The target was 3-oxoacyl-[acyl-carrier-protein] reductase, an enzyme of fatty acid synthesis. The site comprised an exposed strand near its amino terminus, a largely hydrophobic helix face beside that strand, and neighboring loops and helices.

Target sequence: MRENDYGRIGKISSIAGKEGNAGMLAYSASKAAVIGLTKSIGKEYAETGITCNALCPAVVRTQMVDDMPAEQVKYMTDKIPMKRCGTIDEIAAMVVFMCDPETSFTTGFCFDATGGRSVY

Starting sequence of the 68-residue minibinder: QFFHDDDFVIVRYGGPDPNGRREITVPFAGRRATVIVPDSGRPIRARLYEIILAMFREADAEEARARQ

Here is the predicted structure of the unmutated complex.
Amino acid sequence: MRENDYGRIGKISSIAGKEGNAGMLAYSASKAAVIGLTKSIGKEYAETGITCNALCPAVVRTQMVDDMPAEQVKYMTDKIPMKRCGTIDEIAAMVVFMCDPETSFTTGFCFDATGGRSVY
Amino acid sequence: QFFHDDDFVIVRYGGPDPNGRREITVPFAGRRATVIVPDSGRPIRARLYEIILAMFREADAEEARARQ
């Protein structure tokens, strides 16, 4: 039975934080920092009721992506084994799982939502 | 692009309230939204999903308008 302070922290990283992305220096650096931070918080709060996990999406279908030429979208999705963008719905579903009270034995972890692109 | 440095979700619950409540904080695109979700009502995932999805879709729409 839980009687005291506990919680779930779900952070949003990116495949760019794992691989880097040319032309996105600050973005890639900040998303890499999220990964390191998540691991440290997971360890530091392990004896509490608080868990902290991150999600690394690849390309997500947003309005910006919808406005791109199909050729550019294909270039980006060719790097994804599933050959498509993820959806906002798919990202939200993962964050919900990470933050559910019953997801209680996973902390300091980086989940991938990359259509098979990330292997580490 | 879509997700900025301060994009994260905090779900907090527990405390002295015997009924237990869960608080969702979604600081996204420089905004914060905090929602208390009752512990006694399942399914918690469906309510979390509705809140999180709405926030993500709103942020996408605002980003699209800002990009012109």
């Amino acid at each position: 039975m839980r009687e005291n302070d506990y919680g779930r922290i779900g952070k949003i990283s990116s495949i760019a934080g794992k691989e880097g992305n040319a032309g996105m220096l600050a973005y890639s650096a900040s998303k890499a920092a999220v990964i390191g931070l998540t691991k440290s918080i997971g360890k530091e709060y392990a004896e509490t009721g608080i868990t902290c996990n991150a999600l690394c999406p690849a390309v997500v279908r947003t309005q910006m992506v919808d406005d791109m030429p199909a050729e550019q979208v294909k270039y980006m999705t060719d790097k994804i084994p599933m050959k498509r963008c993820g959806t906002i719905d798919e990202i939200a579903a993962m964050v919900v799982f990470m933050c559910d009270p019953e997801t209680s034995f996973t902390t300091g972890f980086c989940f991938d939502a990359t259509g098979g692109r990330s292997v580490y | 692009q879509f997700f900025h440095d301060d994009d994260f979700v905090i779900v907090r619950y527990g405390g002295p309230d015997p009924n237990g409540r869960r608080e969702i904080t979604v600081p996204f695109a420089g905004r914060r939204a905090t929602v208390i979700v009752p512990d006694s009502g399942r399914p918690i995932r469906a309510r979390l999903y509705e809140i999180i999805l709405a926030m993500f879709r709103e942020a996408d729409a605002e980003e699209a308008r800002a990009r012109q």

The binder's first strand paired with the target's strand around Arg8 to Ile12. Its helix lay against target Ile88 to Val96, and its amino-terminal loop reached toward target Met24, Lys31 and Thr62. Each mutant was made from the best design so far, called the incumbent, and compared with it. All structures and binding effects described here were inferred by computation, not measured.

## Mutant 1: Positions 3, 48 and 49

The combination of Phe3→Leu, Leu48→Trp and Tyr49→Asn underperformed the starting design in silico and was discarded. Binder Phe3 had rested against target Ile12 and Leu48 against Val96, while Tyr49 had covered target Ala92, Ala93 and Val96 and hydrogen-bonded to Asp89. The mutant could not be placed reliably on the target, so its contacts were unknown. Tryptophan may have crowded the helix interface, or asparagine may have left it poorly covered, but neither effect was isolated.

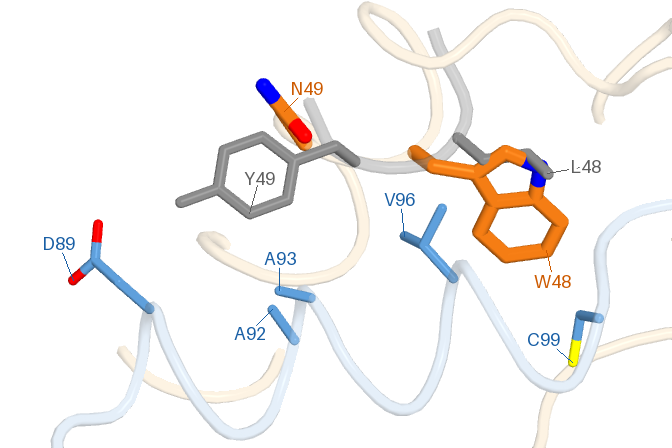
Tyr49→Asn and Leu48→Trp are overlaid on the earlier pose, with old side chains in gray, new ones in orange, and target Asp89, Ala92, Ala93, Val96 and Cys99 in blue. The close-ups each come from a single predicted structure, whose polar contacts are dashed; the description keeps to bonds found in a majority of the models.

## Mutant 2: Positions 8 and 47

With Phe8→Ser and Arg47→Ile, the design ranked higher and became the incumbent. Binder Phe8 had packed against target Lys11, whereas serine formed a hydrogen bond with it, plausibly a better match for a charged side chain. Position 47 made no persistent target contact in either form, although it could have acted through the binder's own fold. The predicted gain came despite the loss of hydrogen bonds from binder His4 and Asp5 to target Lys31 and Ser30.

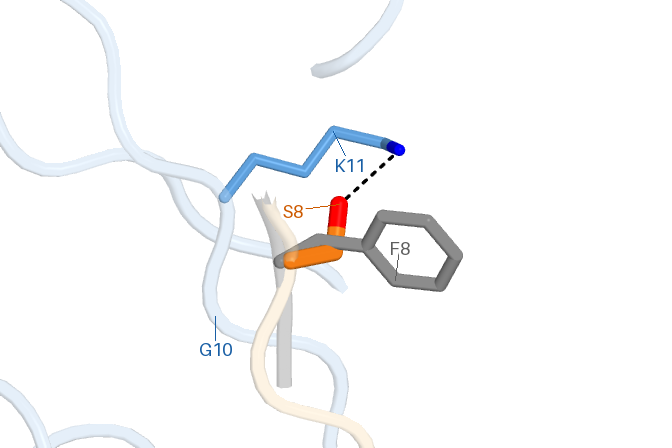
Phe8→Ser is shown with target Gly10 and Lys11.

## Mutant 3: Positions 7, 15 and 49

Together, Asp7→Asn, Gly15→Ser and Tyr49→Phe were predicted to boost binding, and all three were carried forward. Binder Asn7 recovered a backbone hydrogen bond with target Ile12 that had been present in the starting design. Beyond the other end of the strand, Ser15 formed hydrogen bonds with target Asp5, which glycine had only grazed.

On the binder helix, Phe49 gave up the hydrogen bond to target Asp89 but kept its ring against Ala92, Ala93 and Val96, suggesting that the tyrosine hydroxyl was dispensable. Securing both ends of the strand may have supplied the benefit, though no single substitution could be credited.

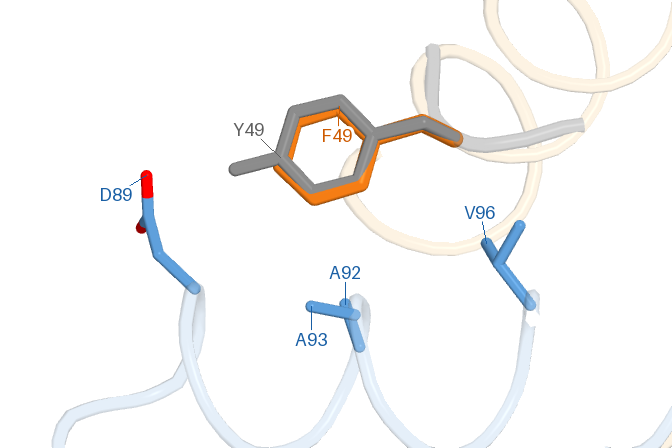
Tyr49→Phe is shown with target Asp89, Ala92, Ala93 and Val96.

## Mutant 4: Positions 9, 10 and 14

The mutant carrying Val9→Leu, Ile10→Phe and Gly14→Ser came out behind in the prediction and was not kept. Binder Leu9 preserved the backbone pairing with target Gly10 but lost valine's contact with Val95. Phe10 spread over target Gly7, Arg8 and Ile9, where isoleucine had met only Ile9. Ser14 scarcely reached the target, and its neighbor Ser15 lost a hydrogen bond to target Asp5. The wider reach of the aromatic ring evidently did not compensate for the other changes.

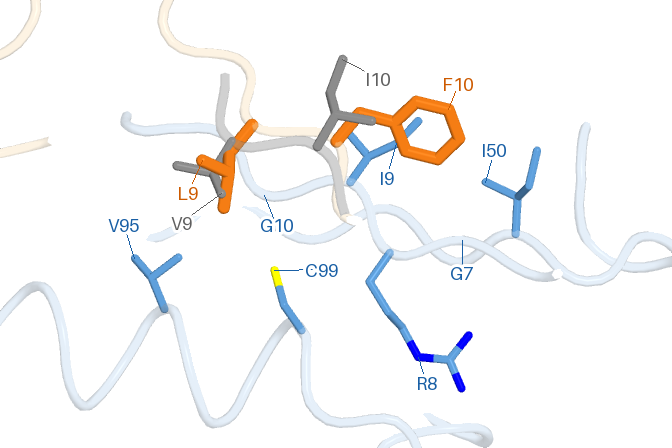
Val9→Leu and Ile10→Phe appear with target residues including Gly7, Arg8, Ile9, Gly10 and Val95.

## Mutant 5: Position 67

Arg67→Ala ranked about level with the incumbent, which was retained. Near the end of the binder helix, arginine had leaned on target Met64, and alanine made no lasting contact. That interaction probably contributed little, or was offset by new packing of binder Ser15 and Arg45 against target Asn4 and Val96.

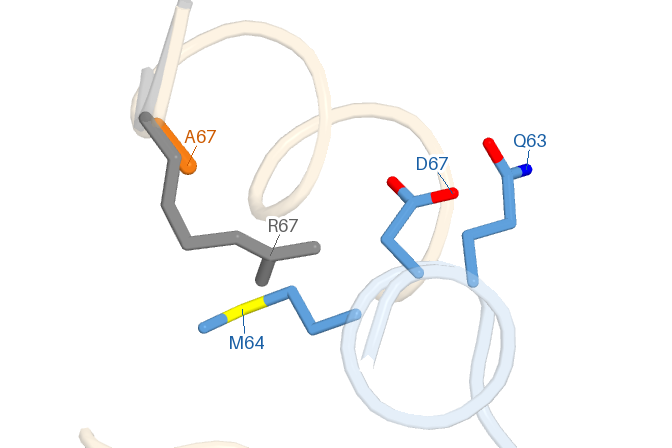
Arg67→Ala is shown with target Gln63, Met64 and Asp67.

## Mutant 6: Positions 1 and 2

The pair Gln1→Glu and Phe2→Ile was computed to be strongly unfavorable and was rejected. Binder Gln1 had lain against target Met24, Tyr27 and Met64, and Phe2 had nestled among Ile12, Val60, Thr62 and Ile91. Neither replacement held a steady contact. A negative charge probably suited this mostly nonpolar surface poorly, and the shorter, branched isoleucine may have been unable to span the space that the ring had filled.

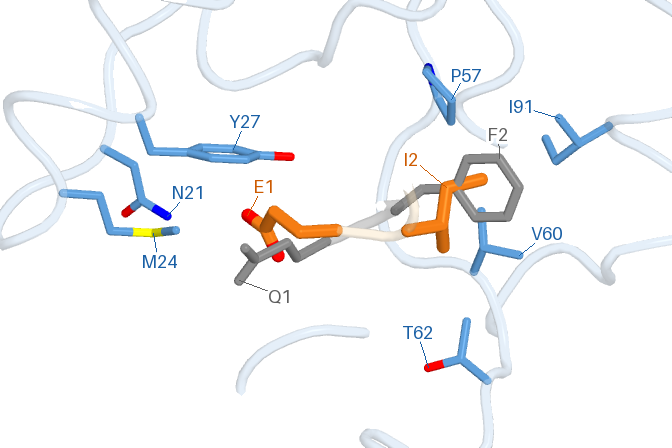
Phe2→Ile and Gln1→Glu appear with target residues including Met24, Tyr27, Val60, Thr62 and Ile91.

## Mutant 7: Positions 9 and 13

Introducing Val9→Ser and Tyr13→Phe gave a design that ranked far lower, leaving the incumbent in place. Binder Val9 had contacted target Val95. Tyr13 had paired with the backbone of target Tyr6, packed against Tyr6 and Pro101, and hydrogen-bonded to the backbone of Cys99. No dependable model of the mutant complex emerged. Serine offered less hydrophobic surface and phenylalanine lacked the hydroxyl for the bond to Cys99, so either change, or both, could have loosened the strand.

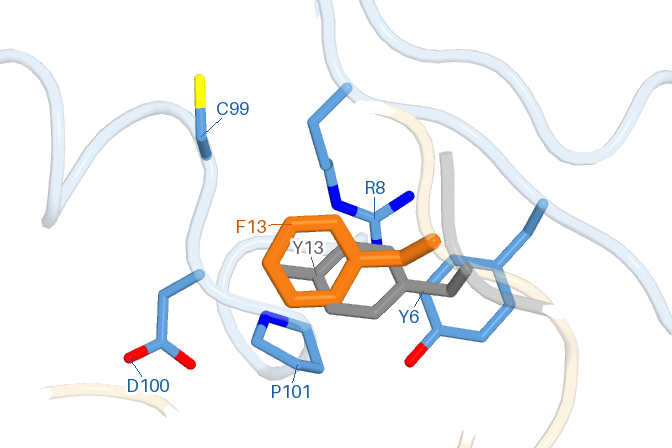
Tyr13→Phe is overlaid on the earlier pose beside target Tyr6, Arg8, Cys99, Asp100 and Pro101.

## Mutant 8: Positions 2, 13 and 14

Phe2→Asp, Tyr13→Asp and Gly14→Ala were jointly predicted to diminish binding and were dropped. Binder Asp2 did not engage the hydrophobic cluster that had held phenylalanine. Asp13 still touched target Tyr6 but lost the backbone pairing with it, along with the contacts to Pro101 and Cys99. Ala14 had no steady partner, and binder Ser15 lost its bonds to target Asp5. Short, charged side chains appeared to be poor replacements for these aromatic rings.

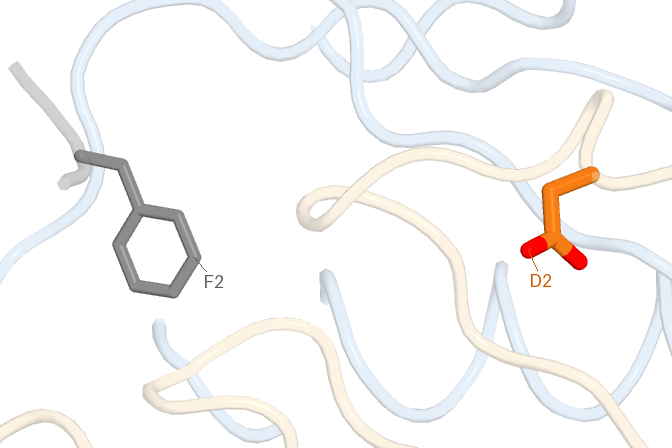
Phe2→Asp is shown with the old binder overlaid on the new pose and no target residue near enough to draw.

## Mutant 9: Positions 4 and 7

His4→Ile with Asn7→Phe was computed to be roughly neutral, so the incumbent stood. Binder His4 had packed against target Tyr27, and Asn7 had paired with the backbone of Ile12. Both replacements merely brushed Ile12. Contacts gained elsewhere, including a hydrogen bond from binder Arg22 to target Tyr6, may have balanced the losses, but more hydrophobic residues in this loop brought no net advantage.

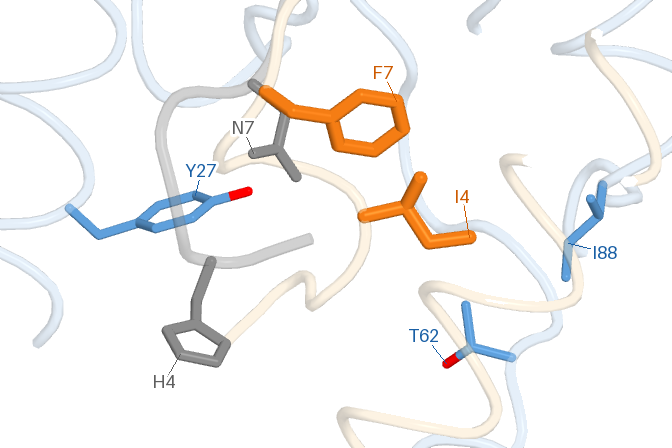
Asn7→Phe and His4→Ile are shown with target Tyr27, Thr62 and Ile88.

## Mutant 10: Positions 2 and 15

The double substitution Phe2→Pro and Ser15→Pro came out about even in the prediction and was not adopted. Binder Pro2 retained target Thr62 but gave up Ile12, Val60 and Ile91, and Pro15 lost serine's hydrogen bonds to target Asp5. Binder Phe3 moved onto target Ile12, perhaps in partial compensation. Even so, the contacts did not explain why these losses cost so little.

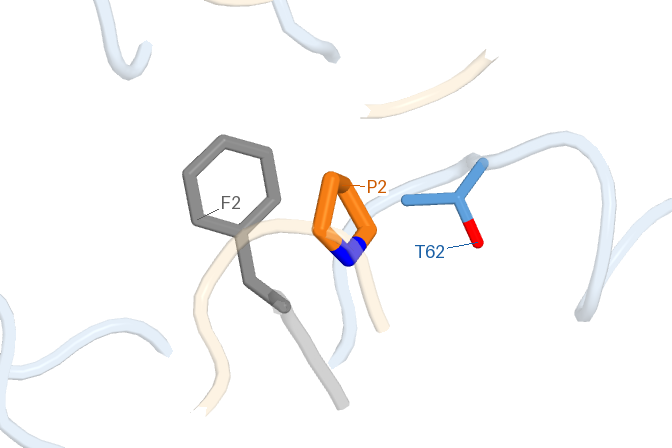
Phe2→Pro is shown near target Thr62, with the old binder overlaid on the new pose.

## Mutant 11: Positions 8 and 11

A design with Ser8→Thr and Val11→Thr underperformed in silico and was set aside. Binder Thr8 kept the hydrogen bond to target Lys11 and added packing against it. Thr11 preserved valine's contacts with target Arg8 and Cys99 and added hydrogen bonds to both backbones, while binder Arg45 lost a salt bridge to target Glu102. The local contacts thus gave no obvious reason for the decline. A hydroxyl must shed water to enter an interface, and the new bonds may not have repaid that cost.

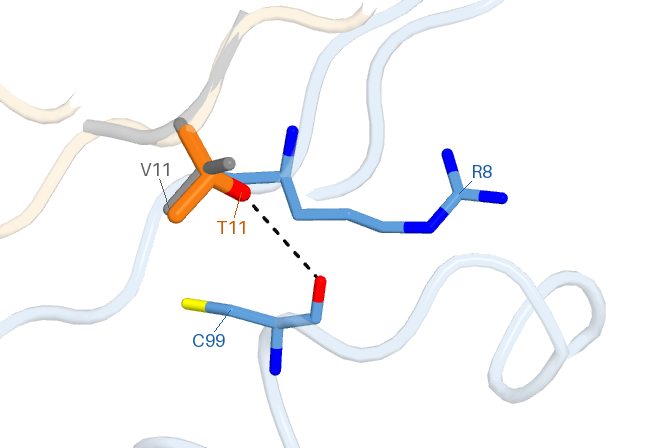
Val11→Thr is shown with target Arg8 and Cys99.

## Mutant 12: Positions 2, 44 and 67

Combining Phe2→Met, Ile44→Tyr and Arg67→Gln put the mutant far behind in the prediction, and the incumbent remained. Binder Phe2 had occupied its hydrophobic cluster, Ile44 had met target Pro101, and Arg67 had met Met64. The new complex was too uncertain for contacts to be assigned. Since position 67 had tolerated alanine, losing the ring at position 2 or adding bulk at position 44 seemed the likelier cause.

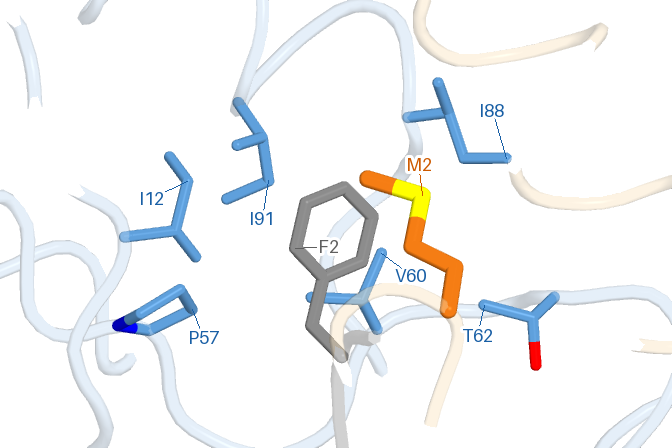
Phe2→Met is overlaid on the earlier pose among target Ile12, Pro57, Val60, Thr62, Ile88 and Ile91.

## Mutant 13: Position 9

On its own, Val9→Leu ranked lower and was rejected. As in mutant 4, the backbone bond to target Gly10 survived while the packing against Val95 disappeared. Binder Phe3 also replaced Phe2 against target Ile12. Valine branches close to the backbone and favors strands, and its compact shape apparently fitted here in a way that hydrophobicity alone could not reproduce.

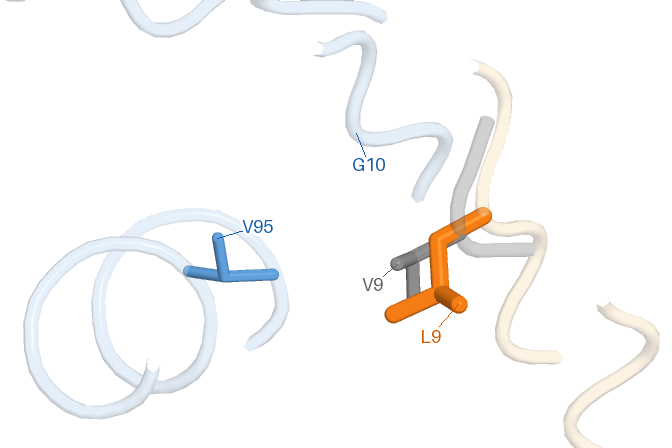
Val9→Leu is shown with target Gly10 and Val95.

## Mutant 14: Position 10

Ile10→Val outperformed the incumbent in silico and replaced it. Both side chains packed against target Ile9, so the local contact did not explain the gain. Elsewhere, binder Arg45 exchanged its salt bridge with target Glu102 for packing against Val96, and Asn7 lost its backbone bond to target Ile12. Removing one carbon while keeping a strand-favoring shape may have let the binder settle differently.

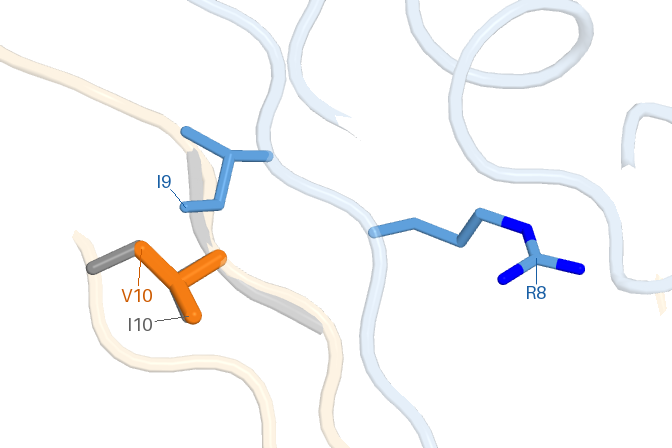
Ile10→Val is shown with target Arg8 and Ile9.

## Mutant 15: Position 64

Ala64→Gly was computed to be unfavorable and was not retained. The binder's alanine had packed against target Gln63, which glycine hardly reached. Far along the chain, binder Phe3 and His4 lost contacts with target Lys31 and Tyr27, although Asn7 regained its bond to Ile12. The missing methyl group and glycine's tendency to destabilize helices could both have contributed.

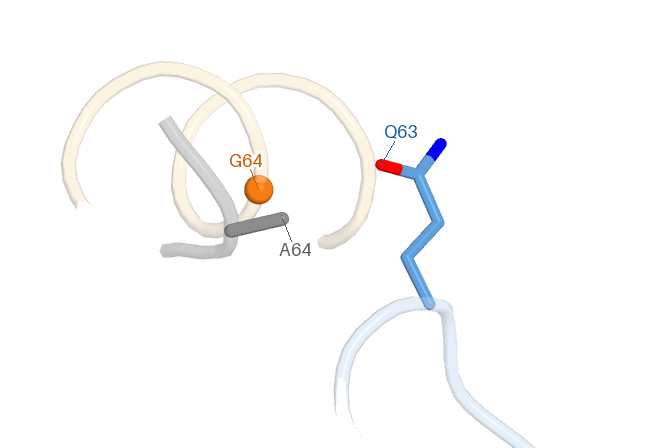
Ala64→Gly is shown with target Gln63.

## Mutant 16: Position 2

Made alone, Phe2→Pro was predicted to diminish binding, and the incumbent was kept. In this background, binder Phe2 had contacted target Pro57, Val60, Thr62, Ile88 and Ile91 and made a backbone hydrogen bond to Tyr27. Proline kept none of these, and binder Gln1 lost its contact with target Met24. The contrast with mutant 10 suggested that the cost depended on context, since that design differed at positions 10 and 15.

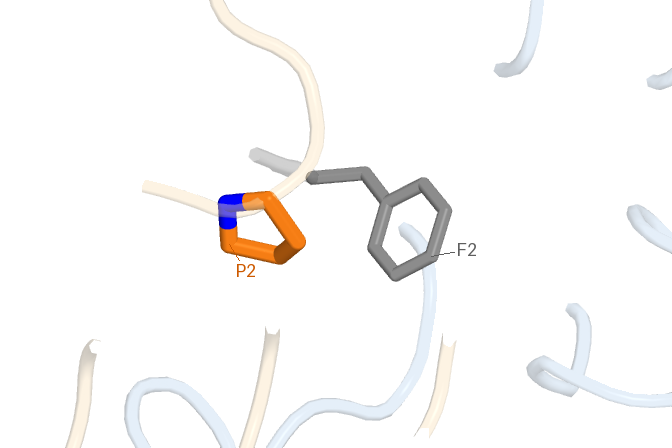
Phe2→Pro is shown with the old binder superimposed on the new pose and no target residue within drawing distance.

## Mutant 17: Position 66

Ala66→Leu left the ranking essentially unchanged and was not carried forward. Neither residue at this position of the binder helix engaged the target consistently, so the added hydrophobic surface presumably had nothing to cover.

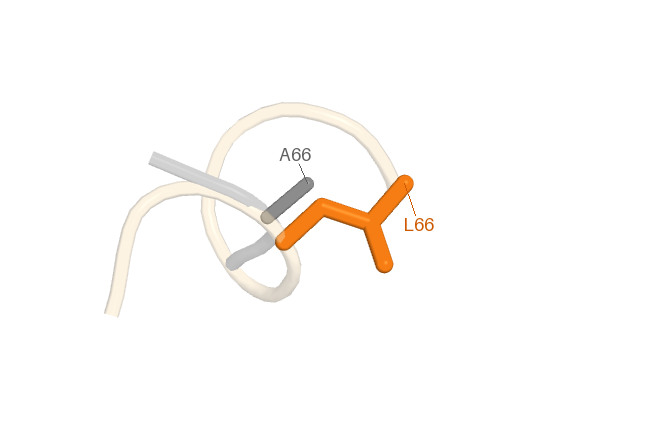
Ala66→Leu is shown with no target residue close enough to include.

## The resulting design

The best design was mutant 14, which ranked far higher than the start and had a confidently predicted interface. It carried Asp7→Asn, Phe8→Ser, Ile10→Val, Gly15→Ser, Arg47→Ile and Tyr49→Phe.

Final sequence: QFFHDDNSVVVRYGSPDPNGRREITVPFAGRRATVIVPDSGRPIRAILFEIILAMFREADAEEARARQ

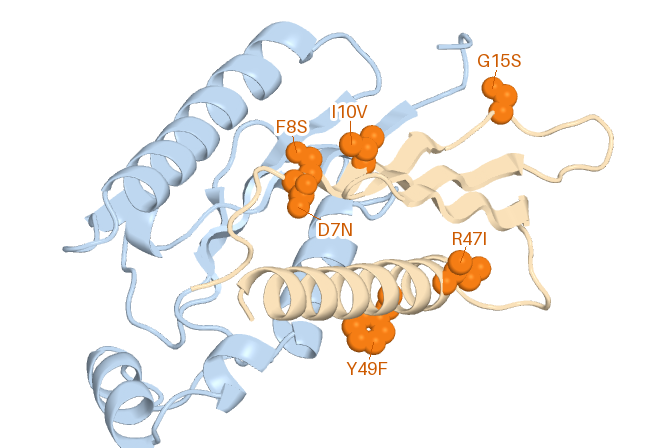
The whole final complex is shown with the target in pale blue, the binder in pale orange, and side chains that differ from the start as orange spheres.

The predictions favored a binder strand paired with the backbone of target Tyr6, Arg8 and Gly10. Compact valines at binder positions 9, 10 and 11 met target Val95, Ile9 and Cys99, and Tyr13 supplied both a ring for packing and a hydroxyl for bonding. Small polar residues at binder positions 8 and 15 complemented target Lys11 and Asp5, though each had arrived with other substitutions.

In the amino-terminal loop, the preferred residue at binder position 2 was phenylalanine, seated near target Val60 and Ile91. The binder helix presented hydrophobic Leu48, Phe49, Ile52, Leu53 and Phe56 to the target helix, flanked by salt bridges from Arg45 and Arg57 to target Asp100 and Asp89. Most of these helix positions were never varied, so their roles rested on modelled contacts alone.

The predictions argued most directly against leucine at binder position 9, glycine at 64 and, in the final background, proline at 2. Combined substitutions also cautioned against polar residues at 9 and 11, acidic residues at 1, 2 and 13, and larger aromatic rings at 44 and 48. Overall, they favored close hydrophobic fit at the center of the interface, with polar side chains facing the charged residues around it.